Biochemist: The target is a DUF5615 domain-containing protein from Actinomycetota: MKLLLDENLSPTLSRFLIEDGHDVVHVRDRGLASATDDVVLALAAAEGRVLISADTDFGTLLARSGASEPSVVLIRRAGGRRASLQARLLIANLPVVQDELAEGAVVVLGEKTIRIRQLPI

The starting binder is a nanobody, numbered sequentially rather than by an antibody scheme: EVQLLESGGGEVQPGGSLRLSCAASGFTISDDVMSWYRQAPGKQREWVSHINRRGEIGYAESVKGRFTISRDNAKNTLYLQMSSLRAEDTAVYYCARFEMTGGEGEMVWGQGTLVTVKP

Folding the sequences together gives this model.
Amino acid sequence: MKLLLDENLSPTLSRFLIEDGHDVVHVRDRGLASATDDVVLALAAAEGRVLISADTDFGTLLARSGASEPSVVLIRRAGGRRASLQARLLIANLPVVQDELAEGAVVVLGEKTIRIRQLPI
Amino acid sequence: EVQLLESGGGEVQPGGSLRLSCAASGFTISDDVMSWYRQAPGKQREWVSHINRRGEIGYAESVKGRFTISRDNAKNTLYLQMSSLRAEDTAVYYCARFEMTGGEGEMVWGQGTLVTVKP
């Protein structure tokens, strides 16, 4: 998948996801460190990327705008804070929700839960 | 009204050079992150280069050492100097602006300029 990681996720997570065969960009790779959440959403949409974030504010922004893109995966801090554990969560679950993400969705990944809302929300 | 107008595209032989320009109006280019993107036929748009407010620059790996981004703040113009051009560089090139002020995250595109590298 084509993925964008926001600033609060580690570059180490990028490496794990790249090793699993994803096309991964971190916001700092675009000079957009410290960018607002609206700019991060615009970047993801512009590059056709699914946004991966630990920040729940993206759902609120998408709801207010009524946008149907980008798709967003929100990681709850399930299984700890380590990039390797976040990577295992994503690697296990991204294939399960791939079709929904391709059509426009917000997916919330918890330790034992997957919640899916089709965009616009 | 924010507008971006690209120019300088054209036809060139492999190994040739072109300089693209992006004239900006309605904002000051040094206040935002300015980027170049390109789209080859049948492909998705891809990032080429950026320059941020502090003048820090990034390049896509495929263009490092061959392309140079710059800006002229007096002319409010962004540039992309392309050299050692290859057939795979054939694309429509777009100037893009990411607003970094006021909390509005709008991305603005130009109309694009076509670069064709003949085989």

Where do they meet?

Structural biologist: All structures and binding outcomes here are computed, not measured. The site spans a target loop, G31 to A35, and the neighbouring helices. Binder V33 and M100 rest on target L32, with M100 also reaching A35, while binder F98 lies against target L32, V39 and L43. Binder W47 and H50 meet target R30, and binder M107 and W109 meet target A46. The framework's Y37 and Q44 hydrogen-bond to target E47 and K2, respectively.

Biochemist: Should I worry about what N52Y+F98V+M100I does to binding?

Structural biologist: Yes, it is predicted to worsen greatly. Binder N52 only grazes target G31, but F98 and M100 in CDR3 both cover target L32. Shorter, branched replacements may leave that hydrophobic surface exposed, although the mutant has no reliable pose to inspect. The starting design remains the incumbent, our best so far.

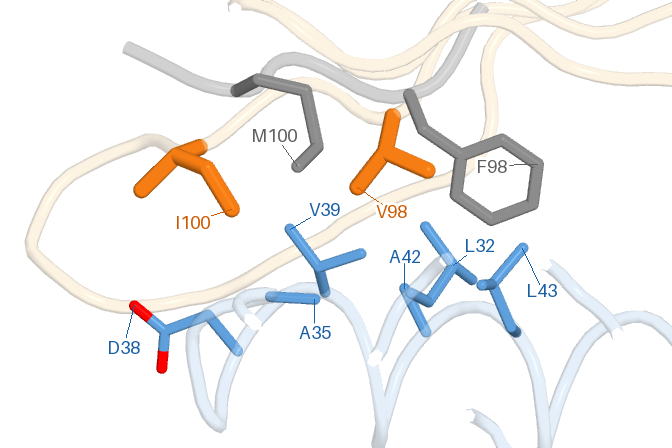
F98V and M100I near target L32, A35, V39 and L43, with old side chains gray, new ones orange and target residues blue. Here and below, any dashes link polar atoms that lie close in one sampled model; a bond that most other predictions lack is treated as absent in the text.

Biochemist: Should V33E+G105D be considered a gain-of-binding mutant?

Structural biologist: No, it shows a large predicted loss. Binder V33 in CDR1 originally touches target L32, and binder G105 skims target T36, D38 and V39. The new contacts are uncertain, but one carboxylate beside a leucine and another near an aspartate could both be costly.

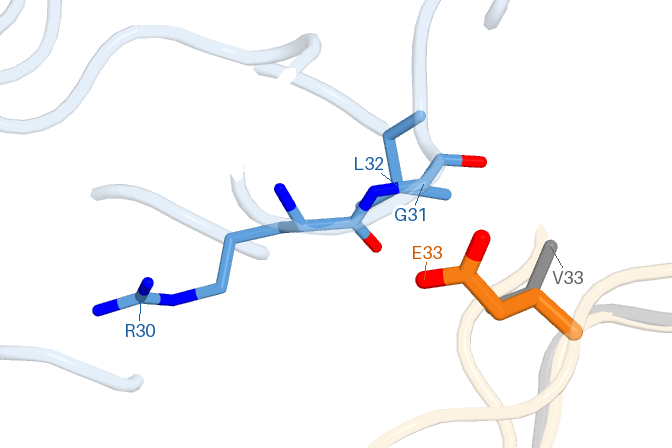
V33E overlaid on the incumbent's pose, beside target R30, G31 and L32.

Biochemist: Is the binder improved by V33T+G103R?

Structural biologist: It appears not; modelled binding is far worse, with no dependable placement. Threonine keeps valine's shape but would bring a hydroxyl to target L32. Arginine adds bulk where binder G103 just brushes target T36. Either could be responsible.

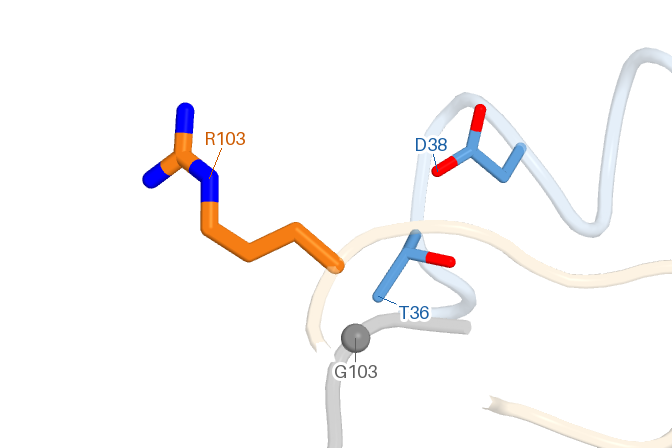
G103R overlaid on the incumbent's pose, near target T36 and D38.

Biochemist: With M100V+G105L, does the binder become more or less sticky?

Structural biologist: Much less sticky, by prediction. Valine may not span target L32 and A35 as methionine does, and leucine could crowd the glycine's place near target D38 and V39. Without a trustworthy pose, both ideas are inferences.

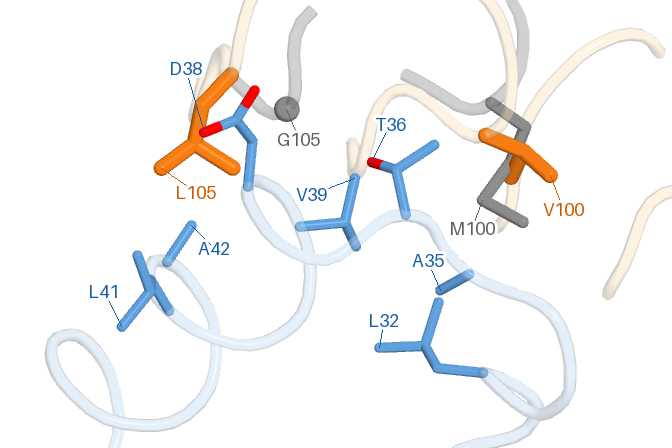
M100V and G105L on the incumbent's pose, with target L32, A35, D38 and V39.

Biochemist: Is F98L+G105A predicted to strengthen or weaken binding?

Structural biologist: To weaken it sharply, leaving no clear bound arrangement. Leucine is still hydrophobic, but lacks the broad ring that lies on target L32, V39 and L43. Alanine adds only a methyl at the edge of the site, though this pair alone cannot separate their effects.

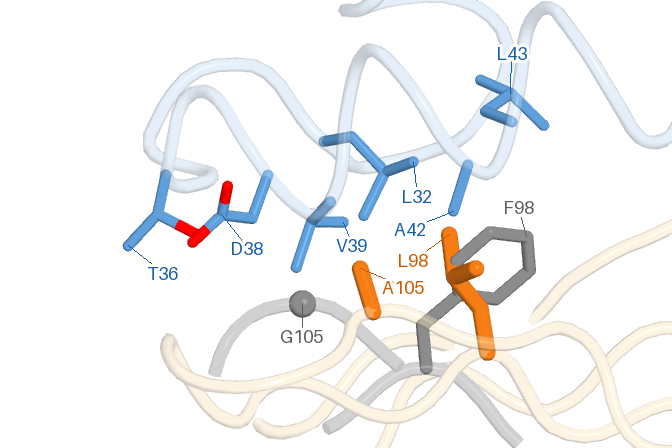
F98L and G105A with target L32, D38, V39 and L43.

Biochemist: Is H50G+N52D+F98Y any cause for concern?

Structural biologist: Yes, predicted binding falls steeply, and the pose is unresolved. Glycine removes the CDR2 side chain resting on target R30 and G31, aspartate adds charge near that same G31, and tyrosine adds a hydroxyl to the binder's ring. Lost histidine packing is plausible as a cause, but not isolated.

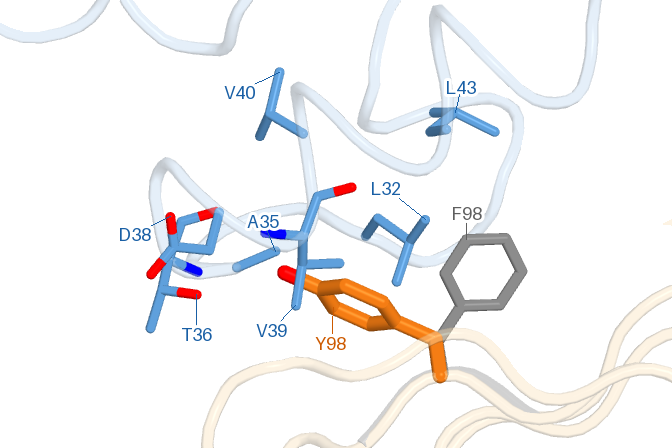
F98Y superimposed on the incumbent's pose, with target L32, V39 and L43.

Biochemist: Does F98H+G105Y count as a gain of binding?

Structural biologist: No, it is expected to lose heavily. Histidine offers a smaller, more polar ring to the target's hydrophobic patch, while tyrosine may not fit where glycine skirts target D38. Neither new side chain can be placed with confidence.

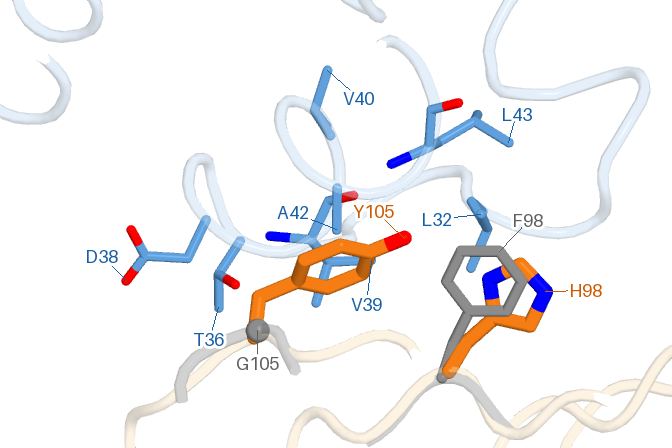
F98H and G105Y on the incumbent's pose, near target L32, D38, V39 and L43.

Biochemist: Does V33N+H50K+M107I improve the binder?

Structural biologist: Apparently not; computed binding is far weaker, with no settled pose. Asparagine makes the contact with target L32 polar, lysine brings positive charge toward target R30, and isoleucine reshapes the side chain lying on target A42 and A46. Any of these could hurt.

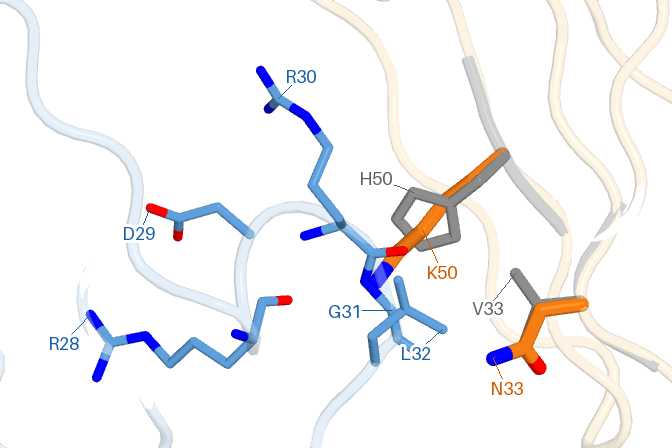
V33N and H50K on the incumbent's pose, beside target R30, G31 and L32.

Biochemist: What does N52F+F98P do to stickiness?

Structural biologist: It is predicted to reduce it drastically. Proline removes the ring covering target L32, V39 and L43 and may distort the CDR3 backbone. Phenylalanine enlarges a residue that scarcely reaches target G31. Where the mutant would sit is unclear.

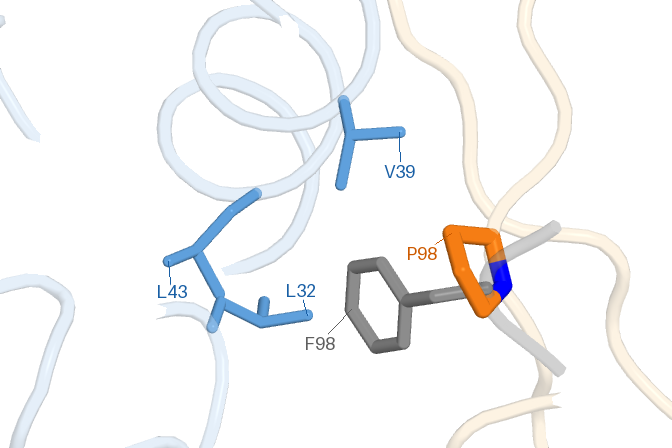
F98P overlaid on the incumbent's pose, with target L32, V39 and L43.

Biochemist: Would E104W+G105W strengthen or weaken binding?

Structural biologist: The prediction is much weaker binding, without a credible pose. Binder E104 has no stable target contact and G105 only glancing ones, so there may be no pocket for two large rings. They could also alter the loop's shape.

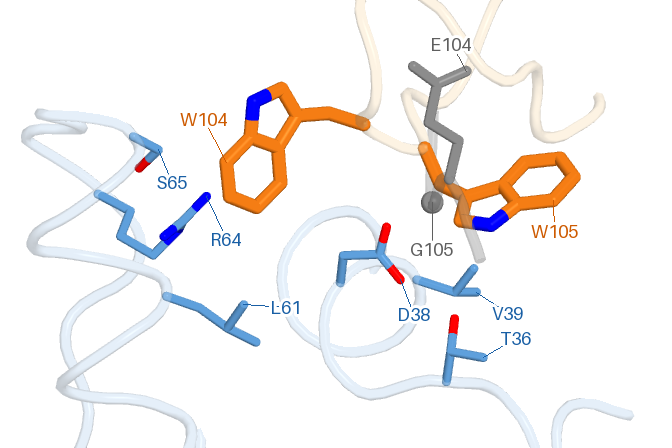
E104W and G105W with target D38, V39, L61 and R64.

Biochemist: Should I be worried about F98I+G103E?

Structural biologist: Yes, binding is predicted to suffer badly. Isoleucine may cover target L32, V39 and L43 less well than a flat ring, and glutamate replaces a flexible glycine near target T36. The complex is too uncertain to tell which matters.

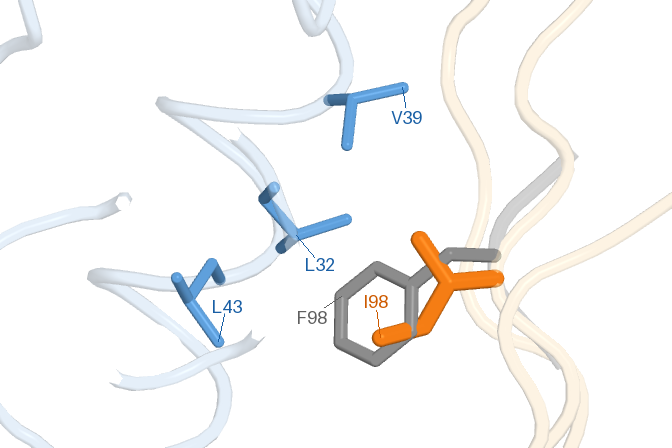
F98I with target L32, V39 and L43.

Biochemist: Is H50L+N52H+F98V a gain-of-binding mutant?

Structural biologist: No, the computed loss is large, and no convincing pose emerges. It alters CDR2 beside target R30 and G31 while shrinking the side chain on target L32, V39 and L43, so two patches may suffer together. The starting design is still the incumbent.

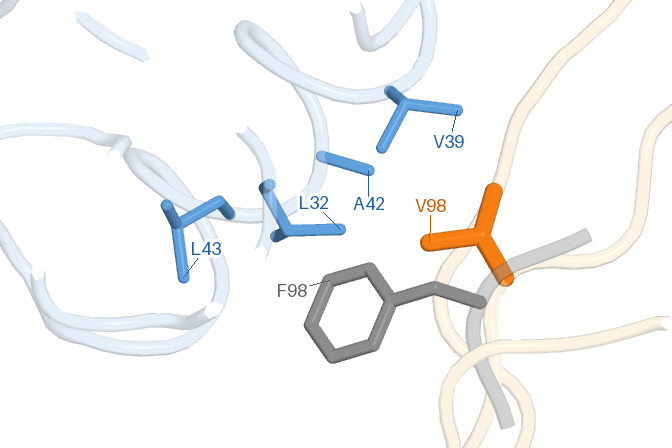
F98V on the incumbent's pose, near target L32, V39, A42 and L43.

Biochemist: Is the binder improved by F98Y+G105A?

Structural biologist: It appears so; predicted binding improves, and this becomes the incumbent. Tyrosine keeps the ring's contacts with target L32, V39 and L43. Binder A105 makes no lasting contact, but its neighbour E106 now settles on target V39, perhaps through a loop adjustment. Since F98L+G105A differs only at position 98, tyrosine clearly suits that spot better than leucine. Which change supplies the gain over the start is unresolved.

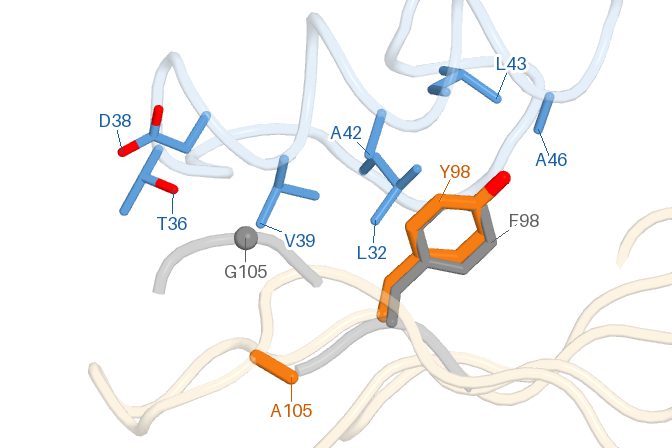
F98Y and G105A with target L32, D38, V39 and L43.

Biochemist: Does adding H50D+M100Y make it more or less sticky?

Structural biologist: Far less sticky in the prediction, with no reliable pose. In the incumbent, H50 lies against target R30 and G31 and hydrogen-bonds to the G31 backbone, while binder M100 touches target A35. Aspartate might lose that fit despite the nearby arginine, and tyrosine may be too rigid to replace methionine.

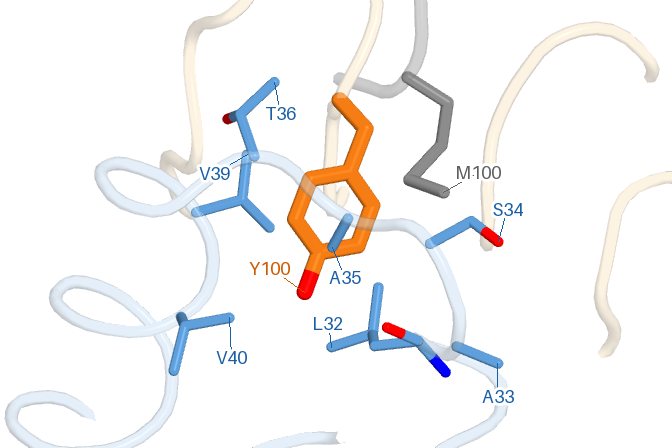
M100Y overlaid on the incumbent's pose, beside target L32, S34 and A35.

Biochemist: Is V33T+Y98L predicted to strengthen or weaken binding?

Structural biologist: To weaken it severely, so the incumbent stays. Both original side chains touch target L32, and although the new contacts are unknown, added polarity and a missing ring could undermine that shared packing. Threonine and leucine at these positions also appear in earlier losing mutants.

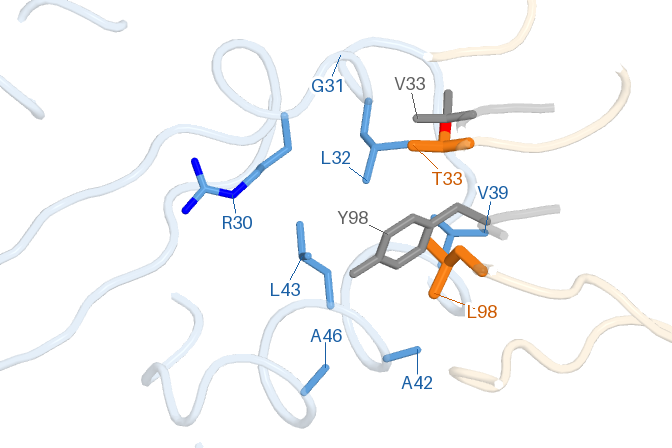
V33T and Y98L with target G31, L32, V39 and L43.

Biochemist: Need I worry about Y98W+E106V?

Structural biologist: No, it is predicted to enhance binding, and it becomes the incumbent. Tryptophan retains target L32, V39 and L43 and extends to A42, although binder M107 loses target A42 and A46. Valine rests on target D38 and V39, as the glutamate does. A broader ring and less negative charge beside that aspartate could both help.

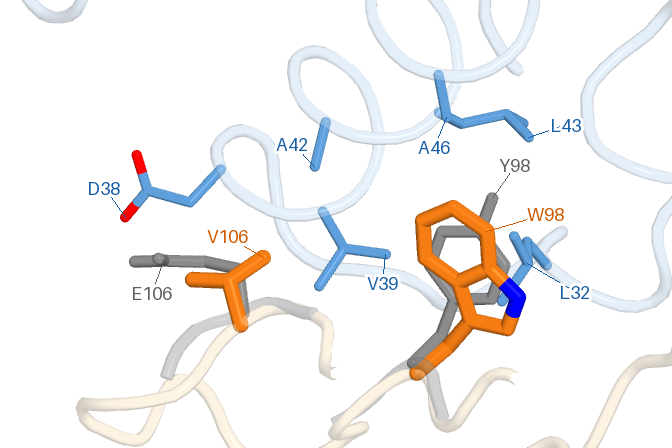
Y98W and E106V with target L32, D38, V39, A42 and L43.

Biochemist: Should T28I+W98F be considered a gain of binding?

Structural biologist: No, it loses predicted binding and is set aside. Binder position 28 has no steady contact with either side chain. Phenylalanine gives up target A42, and binder M107 regains target A42 and A46, apparently without compensating.

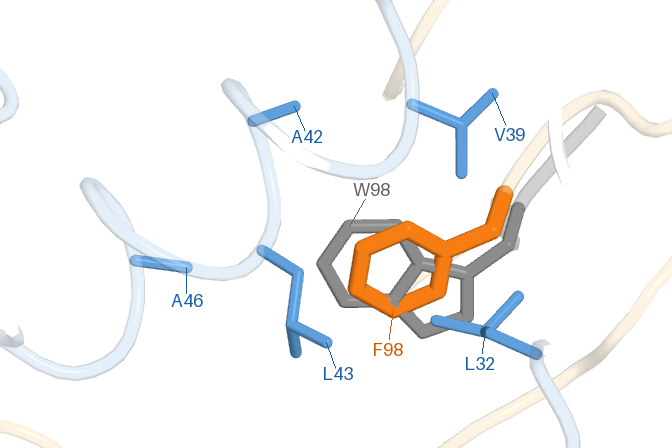
W98F with target L32, V39, A42, L43 and A46.

Biochemist: Does I57T+W98F improve on the incumbent?

Structural biologist: It appears not; modelled binding worsens. Binder position 57 holds no stable contact before or after, and target A42 again passes from the ring to binder M107. Two losses sharing W98F suggest that tryptophan is preferable, though neither tests it alone.

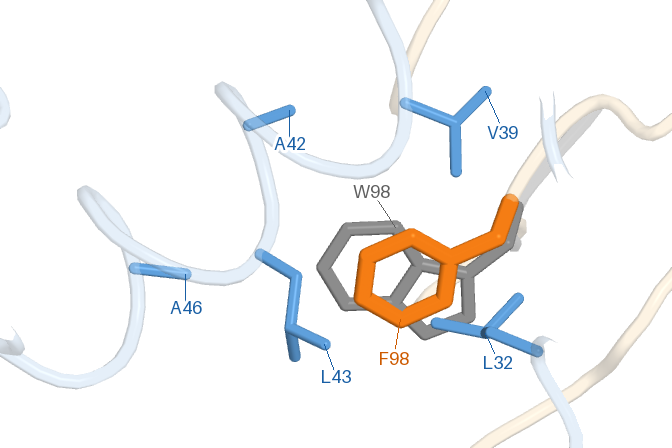
W98F beside target L32, V39, A42 and L43.

Biochemist: With T28I+E99S+A105G, is the binder more or less sticky?

Structural biologist: It is predicted to be stickier, and takes over as incumbent. The contacts do not explain why. Binder positions 28 and 105 have no consistent target partner before or after, and S99 only grazes target V39, like the glutamate it replaces. Less negative charge or a more flexible CDR3 might contribute.

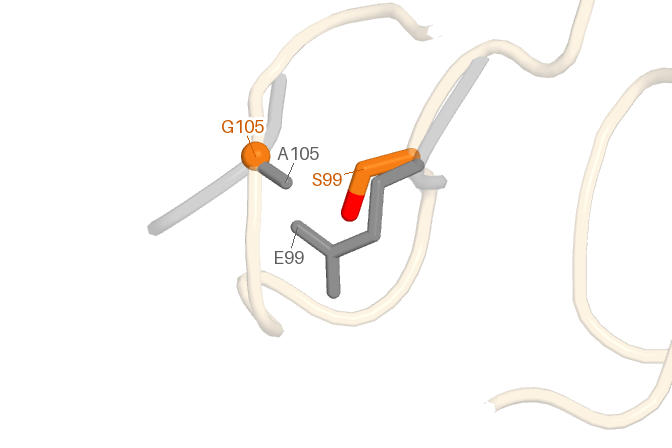
E99S and A105G, with no target residue close enough to draw.

Biochemist: Which design comes out best overall?

Structural biologist: That one, with far better predicted binding than the start and a confidently modelled interface. It carries T28I+F98W+E99S+E106V, with position 105 back to glycine: EVQLLESGGGEVQPGGSLRLSCAASGFIISDDVMSWYRQAPGKQREWVSHINRRGEIGYAESVKGRFTISRDNAKNTLYLQMSSLRAEDTAVYYCARWSMTGGEGVMVWGQGTLVTVKP

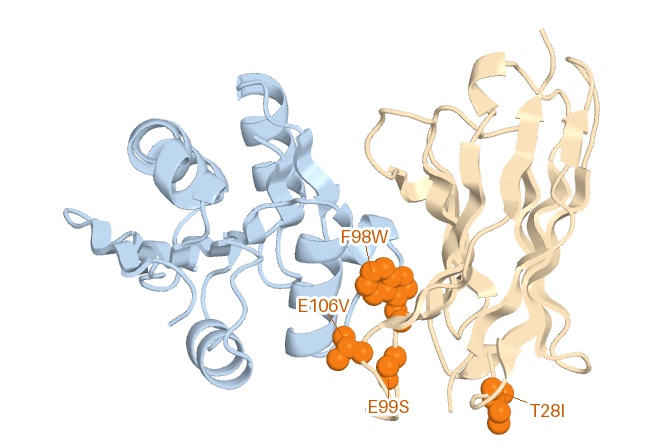
The final complex, with the target pale blue, the binder pale orange and side chains that differ from the start as orange spheres.

Biochemist: So what does this target want from a binder?

Structural biologist: The predictions favor a large aromatic at binder position 98, preferably tryptophan, across target L32, V39, A42 and L43. Around it they favor hydrophobic side chains: binder V33 on target L32, binder M100 on target A35, and binder V106 on target D38 and V39. Binder H50 supplies packing and a hydrogen bond to the target's G31 backbone. Framework Y37, Q44 and W47 keep their contacts with target E47, K2 and R30, though no mutant tests them.

Because the changes come in groups, the cautions are inferences. The predictions argue against smaller or nonaromatic residues at binder position 98, polar ones at 33, replacing H50 or M100, and bulky or charged residues at 103 and 105.